# Reading a minibinder interface, mutation by mutation

A leucine on a loop of the target, an archaeal CoA-binding domain-containing protein, meets two helices of a 91-residue minibinder at once. A lysine sits beside it, and nearby target helices offer a mix of nonpolar and charged side chains.

Target: MQKTIAVIGASADRQKFGNKAVRAYKEKGWKVFPVNLKEKEIEGLKCYASILDLPGKPDRVSVYLPPTVTLSLIPELRKAKVKEVILNPGAESDELIAALKKKGIKPIMICSIRAIGVDPDAM

Starting binder: GVSEKKKEEIERVFKKYLENAFEVFKDIGEEDAEILKGRMEQILALIKGSRSDQASDEYVRAALKLLRKALKKYKSPGAKKLLKKVEKVLK

Structure prediction before any mutation:
């Protein structure tokens, strides 16, 4: 079965890591659900305004948002039954990590692009 | 985008609603109320970011539209009052 990823904080700007992640996972054969508040499409893929709008539960959730914005999304992550989230470099904070753990969501502090063997600088 | 005057009005309104969210959203299930509160907090965070070059006014507007859509589902007086304030800012 094809693995699925939600990229929360995906971007239409190809210089941003939230765009590079969409392209990297697409190249590696994943089904990619970009999540962005205002974009209708990113890299040719339907973009969703919220994790709650996805057509299915993703196998992986990767975050490219400021920690204060991600704190506000915890109720949506809980309703979506997300069990773990990748917090990419710069997306983490002690407050966010503690809040996720308190709500039963495991934070994973890694680069989601490197996690699939891709160099972000090559994207 | 959203003018600074409108951002200040949203901050004033949302602070009041977040301080009284239990009473305002009591006819809305707890899970949905927490999601609505989170979306108001998201908008406050985006407003703060828009003043420091971390987010554009377009994200504030997009988040307000998402909140508007969610609020339209509820009949409670608190949700209807908040909806009218959000709609006023979006005009």
């Amino acid at each position: 079965m094809q693995k699925t990823i939600a990229v929360i904080g995906a971007s239409a700007d190809r210089q941003k890591f939230g765009n590079k992640a969409v392209r990297a996972y697409k190249e590696k054969g994943w089904k990619v659900f970009p999540v962005n508040l205002k974009e209708k499409e990113i890299e040719g893929l339907k973009c969703y305004a919220s994790i709650l709008d996805l057509p299915g539960k993703p196998d992986r959730v990767s975050v490219y948002l400021p920690p204060t914005v991600t704190l506000s999304l915890i109720p949506e992550l809980r309703k979506a039954k997300v069990k773990e989230v990748i917090l990419n470099p710069g997306a983490e904070s002690d407050e966010l990590i503690a809040a996720l753990k308190k709500k039963g969501i495991k934070p994973i502090m890694i680069c989601s692009i490197r996690a699939i063997g891709v160099d972000p600088d090559a994207m | 985008g959203v003018s600074e005057k409108k951002k200040e009005e949203i901050e004033r309104v949302f602070k009041k609603y977040l301080e009284n969210a239990f009473e305002v959203f009591k006819d809305i299930g707890e899970e949905d109320a927490e999601i609505l509160k989170g979306r108001m907090e998201q908008i406050l965070a985006l407003i703060k970011g828009s003043r420091s070059d971390q987010a554009s006014d377009e994200y504030v507007r997009a988040a307000l539209k998402l909140l508007r859509k969610a609020l339209k589902k509820y009949k409670s007086p608190g949700a209807k009052k908040l909806l009218k304030k959000v709609e006023k800012v979006l005009k």

All structures and outcomes here are a structural model's predictions, plausible but not verified by measurement.

The binder's helix 2 runs past target Thr68, Pro75, Glu76 and Lys79, while helix 3 covers the target loop carrying Asn36, Leu37 and Lys38. Each step mutates the best binder so far, called the reference.

## Step 1: Glu41Lys/Gln42Met

On helix 2, Glu41 grazes target Ser72 and Gln42 rests on target Leu37. The variant's predicted binding is much weaker than the reference's, so it is dropped. Met42 reaches target Leu37, Val69 and Leu73, and Lys41 stays peripheral, but binder Tyr59 loses its hold on target Asn36 and Leu37. That loss or the charge reversal may be responsible.

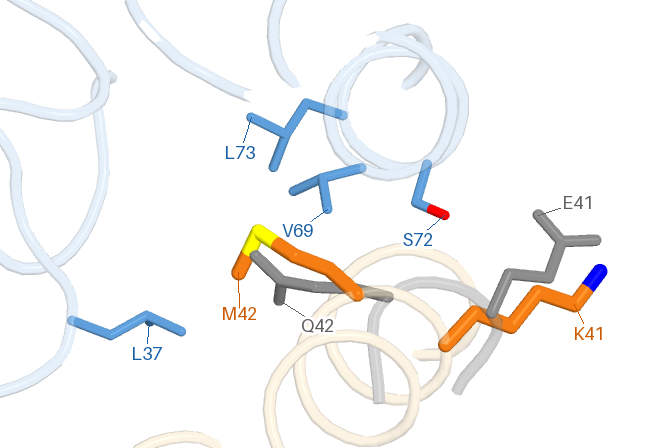
Gln42Met and Glu41Lys, with old side chains gray, new ones orange, and target Leu37, Val69, Ser72 and Leu73 blue. These views use one predicted model apiece and draw its polar contacts as dashes; the text counts only contacts that most of the models share.

## Step 2: Gly38Leu

Gly38, on helix 2, only brushes target Ser72. The leucine form performs worse than the reference in the model. It meets target Pro75 and Lys79, but the binder shifts and its Asp32 loses a salt bridge to target Lys79. Having no side chain, glycine probably lets the helix lie close.

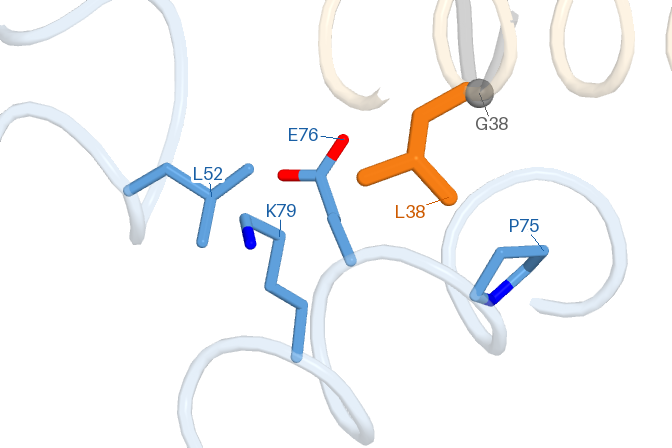
Gly38Leu near target Pro75, Glu76 and Lys79, with the old binder laid onto the new pose.

## Step 3: Glu31Gln/Asp32Ile

Both helix 2 acids engage target Lys79, Glu31 by packing and Asp32 by a salt bridge. I'd call this pair a heavy loser for predicted binding. Gln31 keeps its contact, but Ile32 hardly reaches the lysine. Removing the negative charges around a positive residue is the likely cost.

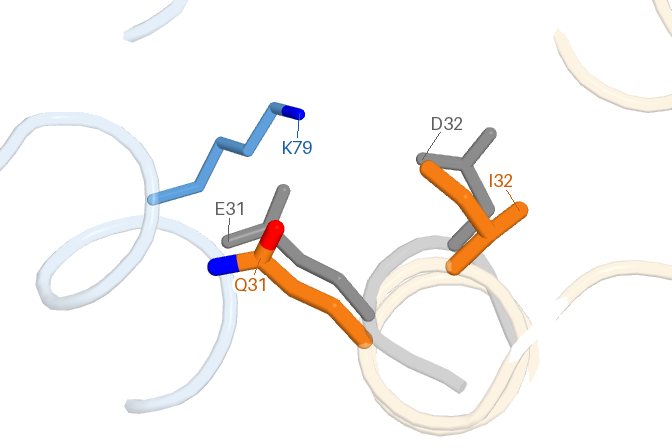
Glu31Gln and Asp32Ile beside target Lys79.

## Step 4: Glu31Gln/Arg39Lys

Binder Glu31 leans on target Lys79, and Arg39, further along helix 2, pairs with target Glu76. Computed against the reference, the outcome is flat, and the reference stays. Lys39 preserves the salt bridge, so either base seems to serve. Gln31 is tolerated here, pointing to Asp32Ile as the main trouble in step 3.

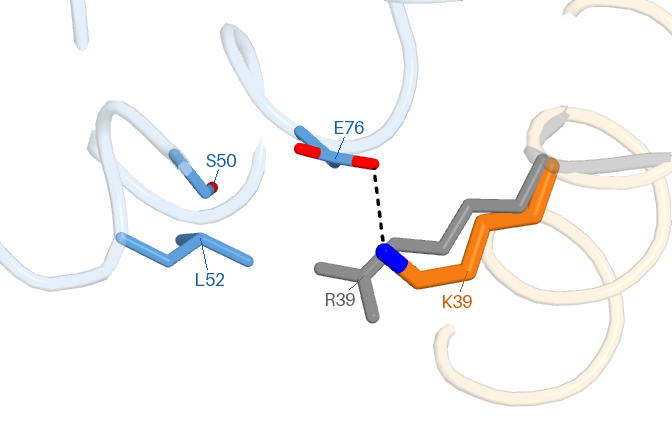
Arg39Lys with target Ser50, Leu52 and Glu76.

## Step 5: Glu31Asp/Tyr59Gln

Binder Glu31 touches target Lys79; Tyr59, on helix 3, hydrogen-bonds to target Asn36 and covers Leu37 and Lys38. Modelled binding is much weaker than the reference's. The shorter Asp31 loses steady contact, and Gln59 merely skims target Leu37. Both helices give up packing, so either mutation could matter.

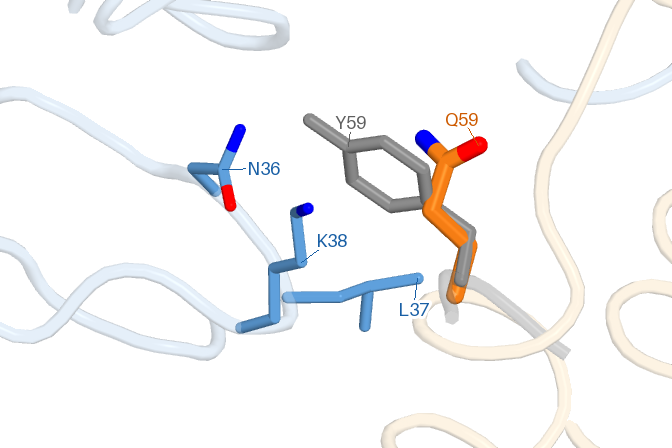
Tyr59Gln with target Asn36, Leu37 and Lys38.

## Step 6: Ala63Ile

Ala63, on helix 3, sits at the edge of target Leu37. The isoleucine form is predicted to perform far worse than the reference. Ile63 presses on that leucine, but binder Gln42 loses it, and binder Tyr59 loses its hydrogen bond. The added bulk seems to displace useful neighbours.

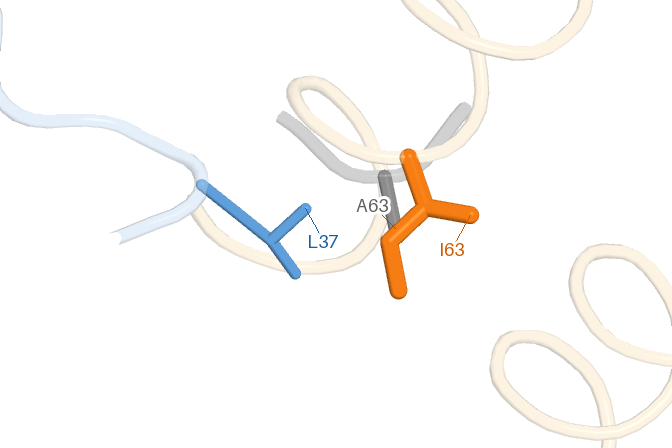
Ala63Ile beside target Leu37.

## Step 7: Ile35His/Gly38Pro

On helix 2, Ile35 lies across target Pro75, Glu76 and Lys79, with Gly38 near target Ser72. I'd call this a large predicted loss. The model cannot place the binder reliably, leaving no contacts to interpret. Proline may disrupt the helix, and polar histidine may suit this patch poorly.

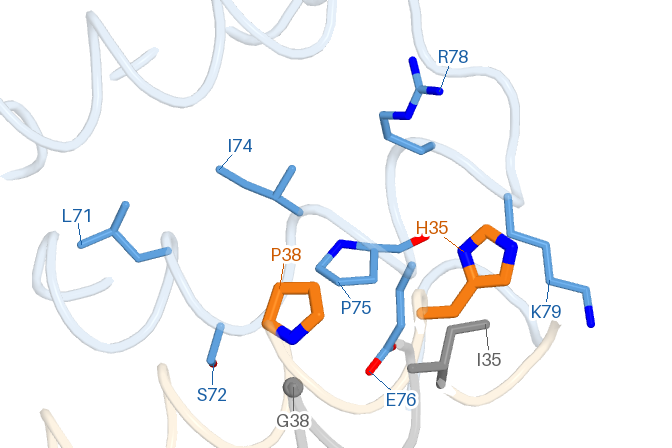
Ile35His and Gly38Pro laid onto the earlier pose, near target Ser72, Pro75, Glu76 and Lys79.

## Step 8: Tyr59Phe/Ala62Tyr

On helix 3, Tyr59 and Ala62 share target Leu37 and Lys38, and Tyr59 also bonds to target Asn36. The computed outcome is strongly negative for binding. No dependable arrangement emerges. Phenylalanine lacks tyrosine's hydroxyl, and a second ring might crowd the first.

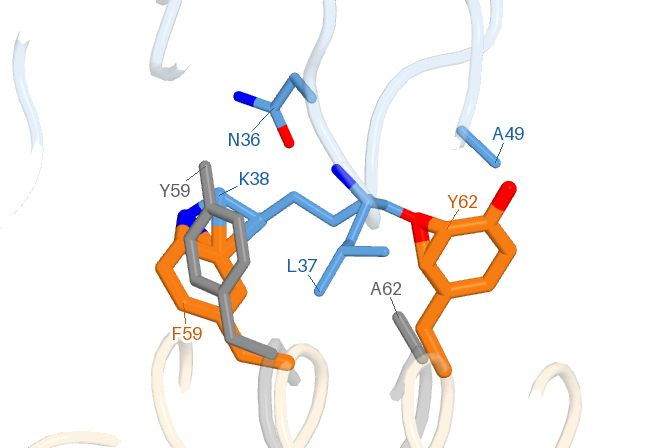
Ala62Tyr and Tyr59Phe with target Asn36, Leu37, Lys38 and Ala49.

## Step 9: Ile35Val/Asp53Gly

Binder Ile35 contacts target Pro75, Glu76 and Lys79, whereas Asp53, in a binder loop, has no lasting target partner. Predicted binding is stronger, and this variant becomes the reference. Val35 keeps the same partners, and binder Arg39 gains a hydrogen bond to target Ser50. The smaller valine may seat the helix better, though glycine could also help by relaxing the loop.

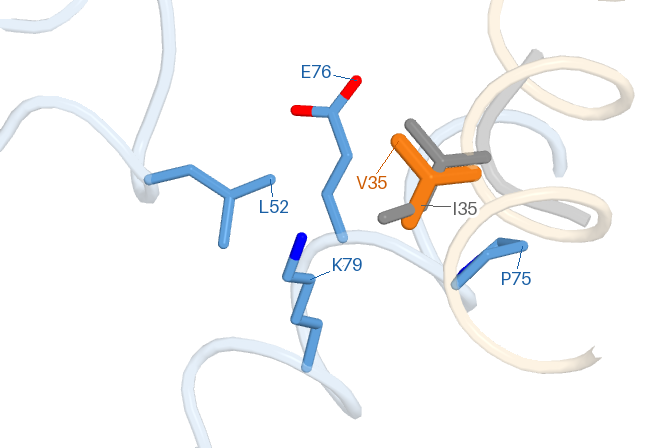
Ile35Val with target Leu52, Pro75, Glu76 and Lys79.

## Step 10: Gln42Arg/Val89Phe

Binder Gln42 touches target Leu37, while Val89, on helix 4, is outside the interface. This form performs better in the model and becomes the reference. Arg42 spans target Leu37, Val69 and Leu73, and binder Val35 adds target Leu52. Arginine's long hydrocarbon stem plausibly suits this nonpolar patch. Phe89 makes no steady target contact but might contribute through the fold.

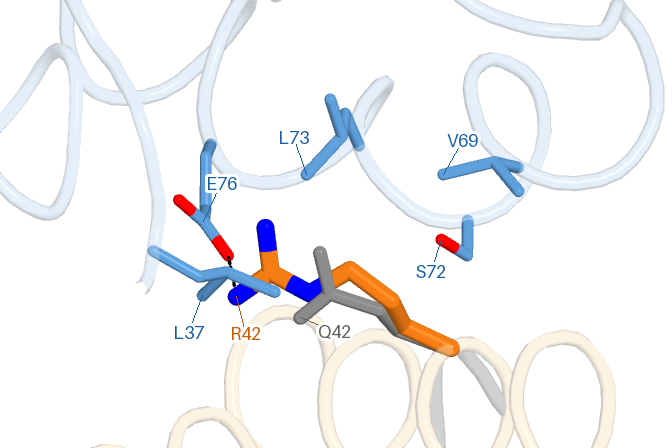
Gln42Arg with target Leu37, Val69 and Leu73.

## Step 11: Val35Trp/Arg42Tyr

Binder Val35 sits among target Leu52, Pro75, Glu76 and Lys79, and Arg42 covers the patch around target Leu37. I'd expect this pair to be a heavy loser for binding. Its placement is uncertain; large, rigid rings may not fit beneath helix 2.

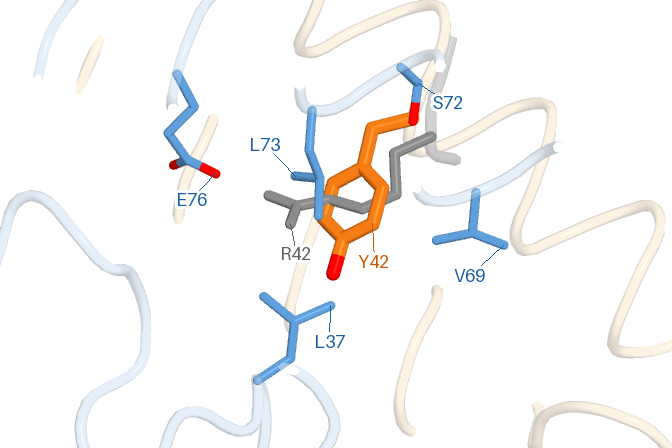
Arg42Tyr with target Leu37, Val69 and Leu73.

## Step 12: Arg39Glu/Tyr59Phe

Binder Arg39 bonds to target Ser50 and Glu76, and binder Tyr59 to target Asn36. Against the reference, computed binding falls sharply. The model settles on no trustworthy complex. Glu39 would probably repel target Glu76, though the missing tyrosine hydroxyl may also count.

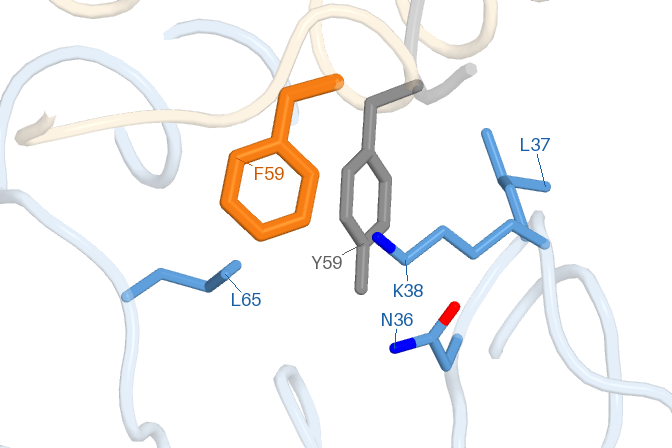
Tyr59Phe with target Asn36, Leu37, Lys38 and Leu65.

## Step 13: Gly49Leu

Gly49, late in helix 2, makes no consistent target contact. The variant's predicted binding is stronger, making it the new reference. Leu49 now rests against target Pro66. This lone mutation earns the credit, probably by burying the proline's nonpolar ring.

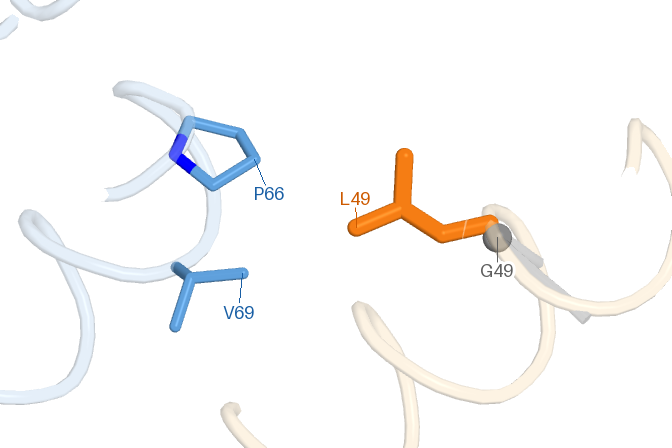
Gly49Leu with target Pro66 and Val69.

## Step 14: Gly38Arg/Arg42Lys

Binder Gly38 lies near target Ser72, and Arg42 spans target Leu37, Val69 and Leu73. This form is predicted to perform far worse than the reference. It finds no convincing docked position. Crowding at position 38 would fit step 2, but Lys42 is not tested separately.

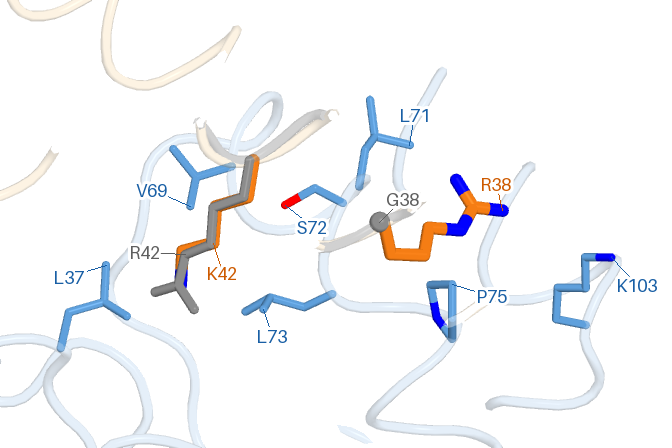
Arg42Lys and Gly38Arg laid onto the earlier pose, near target Leu37, Val69, Ser72 and Pro75.

## Step 15: Arg42Met/Ala62Tyr

Binder Arg42 covers the nonpolar patch, and Ala62 meets target Leu37 and Lys38. I'd call the pair neutral for predicted binding, and it is not kept. Met42 retains target Leu37 and Val69, and Tyr62 keeps alanine's partners. Binder Tyr59 loses its hydrogen bond, while binder Leu66 gains target Leu37. Both new residues are tolerated here, suggesting that steps 1 and 8 reflect their companion mutations or context.

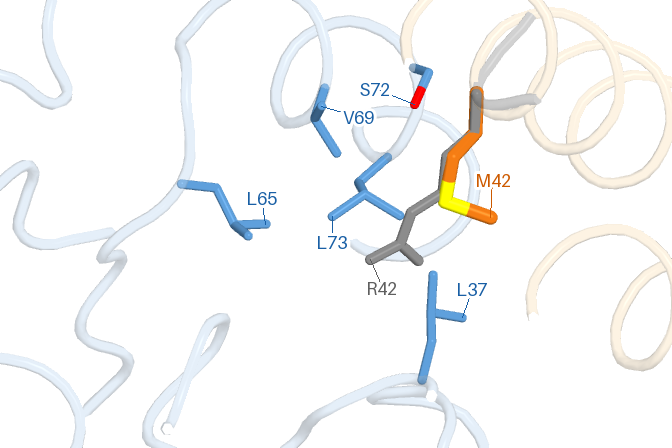
Arg42Met with target Leu37, Val69 and Leu73.

## Step 16: Gly38Thr/Ala45Gln

On helix 2, Gly38 grazes target Ser72, and Ala45 grazes target Thr68 and Val69. The computed outcome is strongly negative for binding. Thr38 reaches target Pro75 and Gln45 stays marginal, but binder Arg42 loses target Leu37 and Leu73, and binder Leu49 leaves target Pro66. A side chain at position 38 may be levering the helix away.

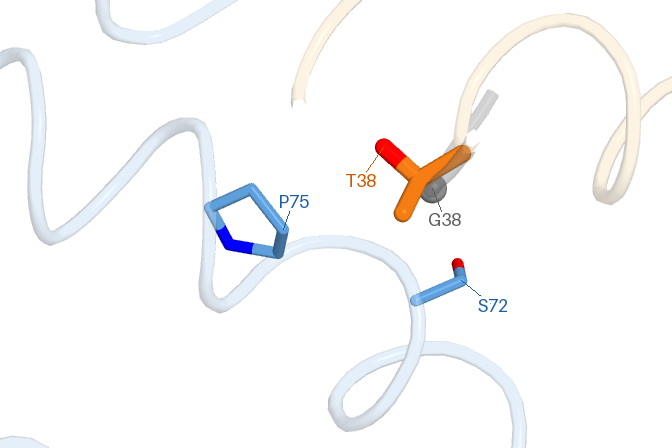
Gly38Thr with target Ser72 and Pro75.

## Step 17: Leu18Ile/Tyr59Asp

Leu18, on helix 1, lies off the interface, while Tyr59 covers target Asn36, Leu37 and Lys38. Modelled binding is on par with the reference, which stays. Asp59 forms a salt bridge to target Lys38 as binder Glu58 loses its own, and binder Leu66 reaches target Leu37. That charge pairing, unavailable to glutamine in step 5, may offset the lost ring.

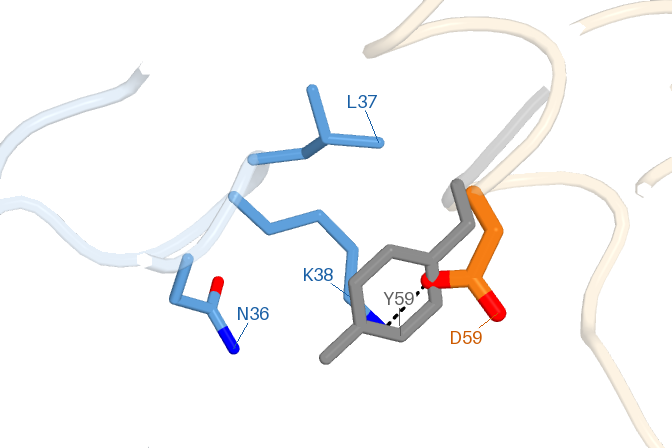
Tyr59Asp with target Asn36, Leu37 and Lys38.

## Step 18: Ala63Gly/Lys91Gln

Binder Ala63 skims target Leu37, and the terminal Lys91 has no regular target partner. This form performs about like the reference in the model and is not adopted. Gly63 stays marginal; binder Leu66 gains target Leu37 while binder Glu58 loses its salt bridge. Shrinking position 63 appears harmless.

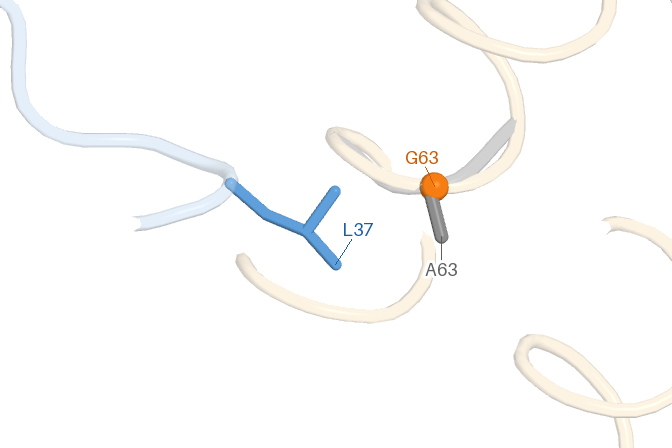
Ala63Gly beside target Leu37.

## Step 19: Leu49Val/Ala63Met

Binder Leu49 rests on target Pro66, and Ala63 borders target Leu37. I'd call this pair a loser for predicted binding. Val49 touches target Pro66 and Val69, Met63 meets target Leu37, and helix 2 gains further packing, so the contacts do not explain the result. Bulk at position 63 is a suspect, as in step 6.

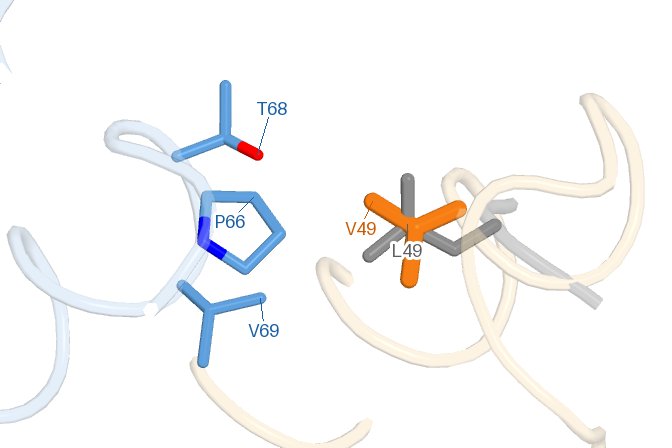
Leu49Val with target Pro66, Thr68 and Val69.

## Ile35Val/Gln42Arg/Gly49Leu/Asp53Gly/Val89Phe

The best design is the step 13 reference, predicted to bind far better than the start, with a confidently modelled interface.

Final binder: GVSEKKKEEIERVFKKYLENAFEVFKDIGEEDAEVLKGRMERILALIKLSRSGQASDEYVRAALKLLRKALKKYKSPGAKKLLKKVEKFLK

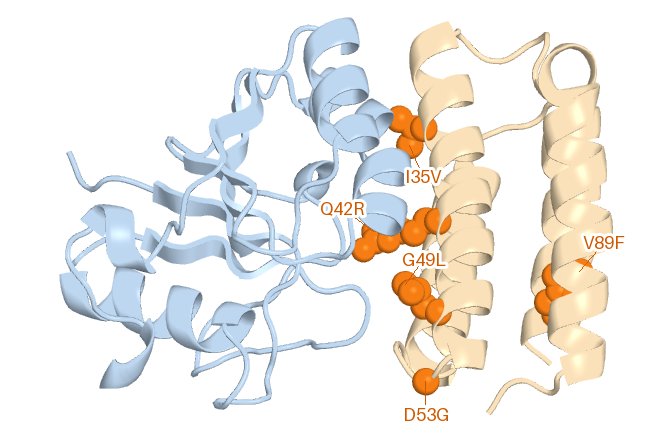
The final complex, with the target pale blue, the binder pale orange and side chains that differ from the start as orange spheres.

## What this target wants

Along binder helix 2, the predictions favor complementary charges: Asp32 for target Lys79, and arginine or lysine at 39 for target Glu76. They also favor a compact nonpolar residue at 35 against target Pro75, a long, flexible arginine or methionine at 42 across target Leu37 and Val69, and leucine at 49 on target Pro66.

On helix 3, binder Glu58, Tyr59 and Ala62 hold the target's Leu37 loop. Tyrosine suits position 59, with aspartate a possible alternative that pairs with target Lys38, and position 62 can accept tyrosine in some contexts.

The predictions disfavor replacing binder Gly38 or enlarging Ala63. On the less direct evidence of paired mutations, they also disfavor rings at 35 or 42, phenylalanine or glutamine at 59, losing the acid at 32, and reversing the charge at 39 or 41. Extra contact seems to pay only when the existing interface can stay seated.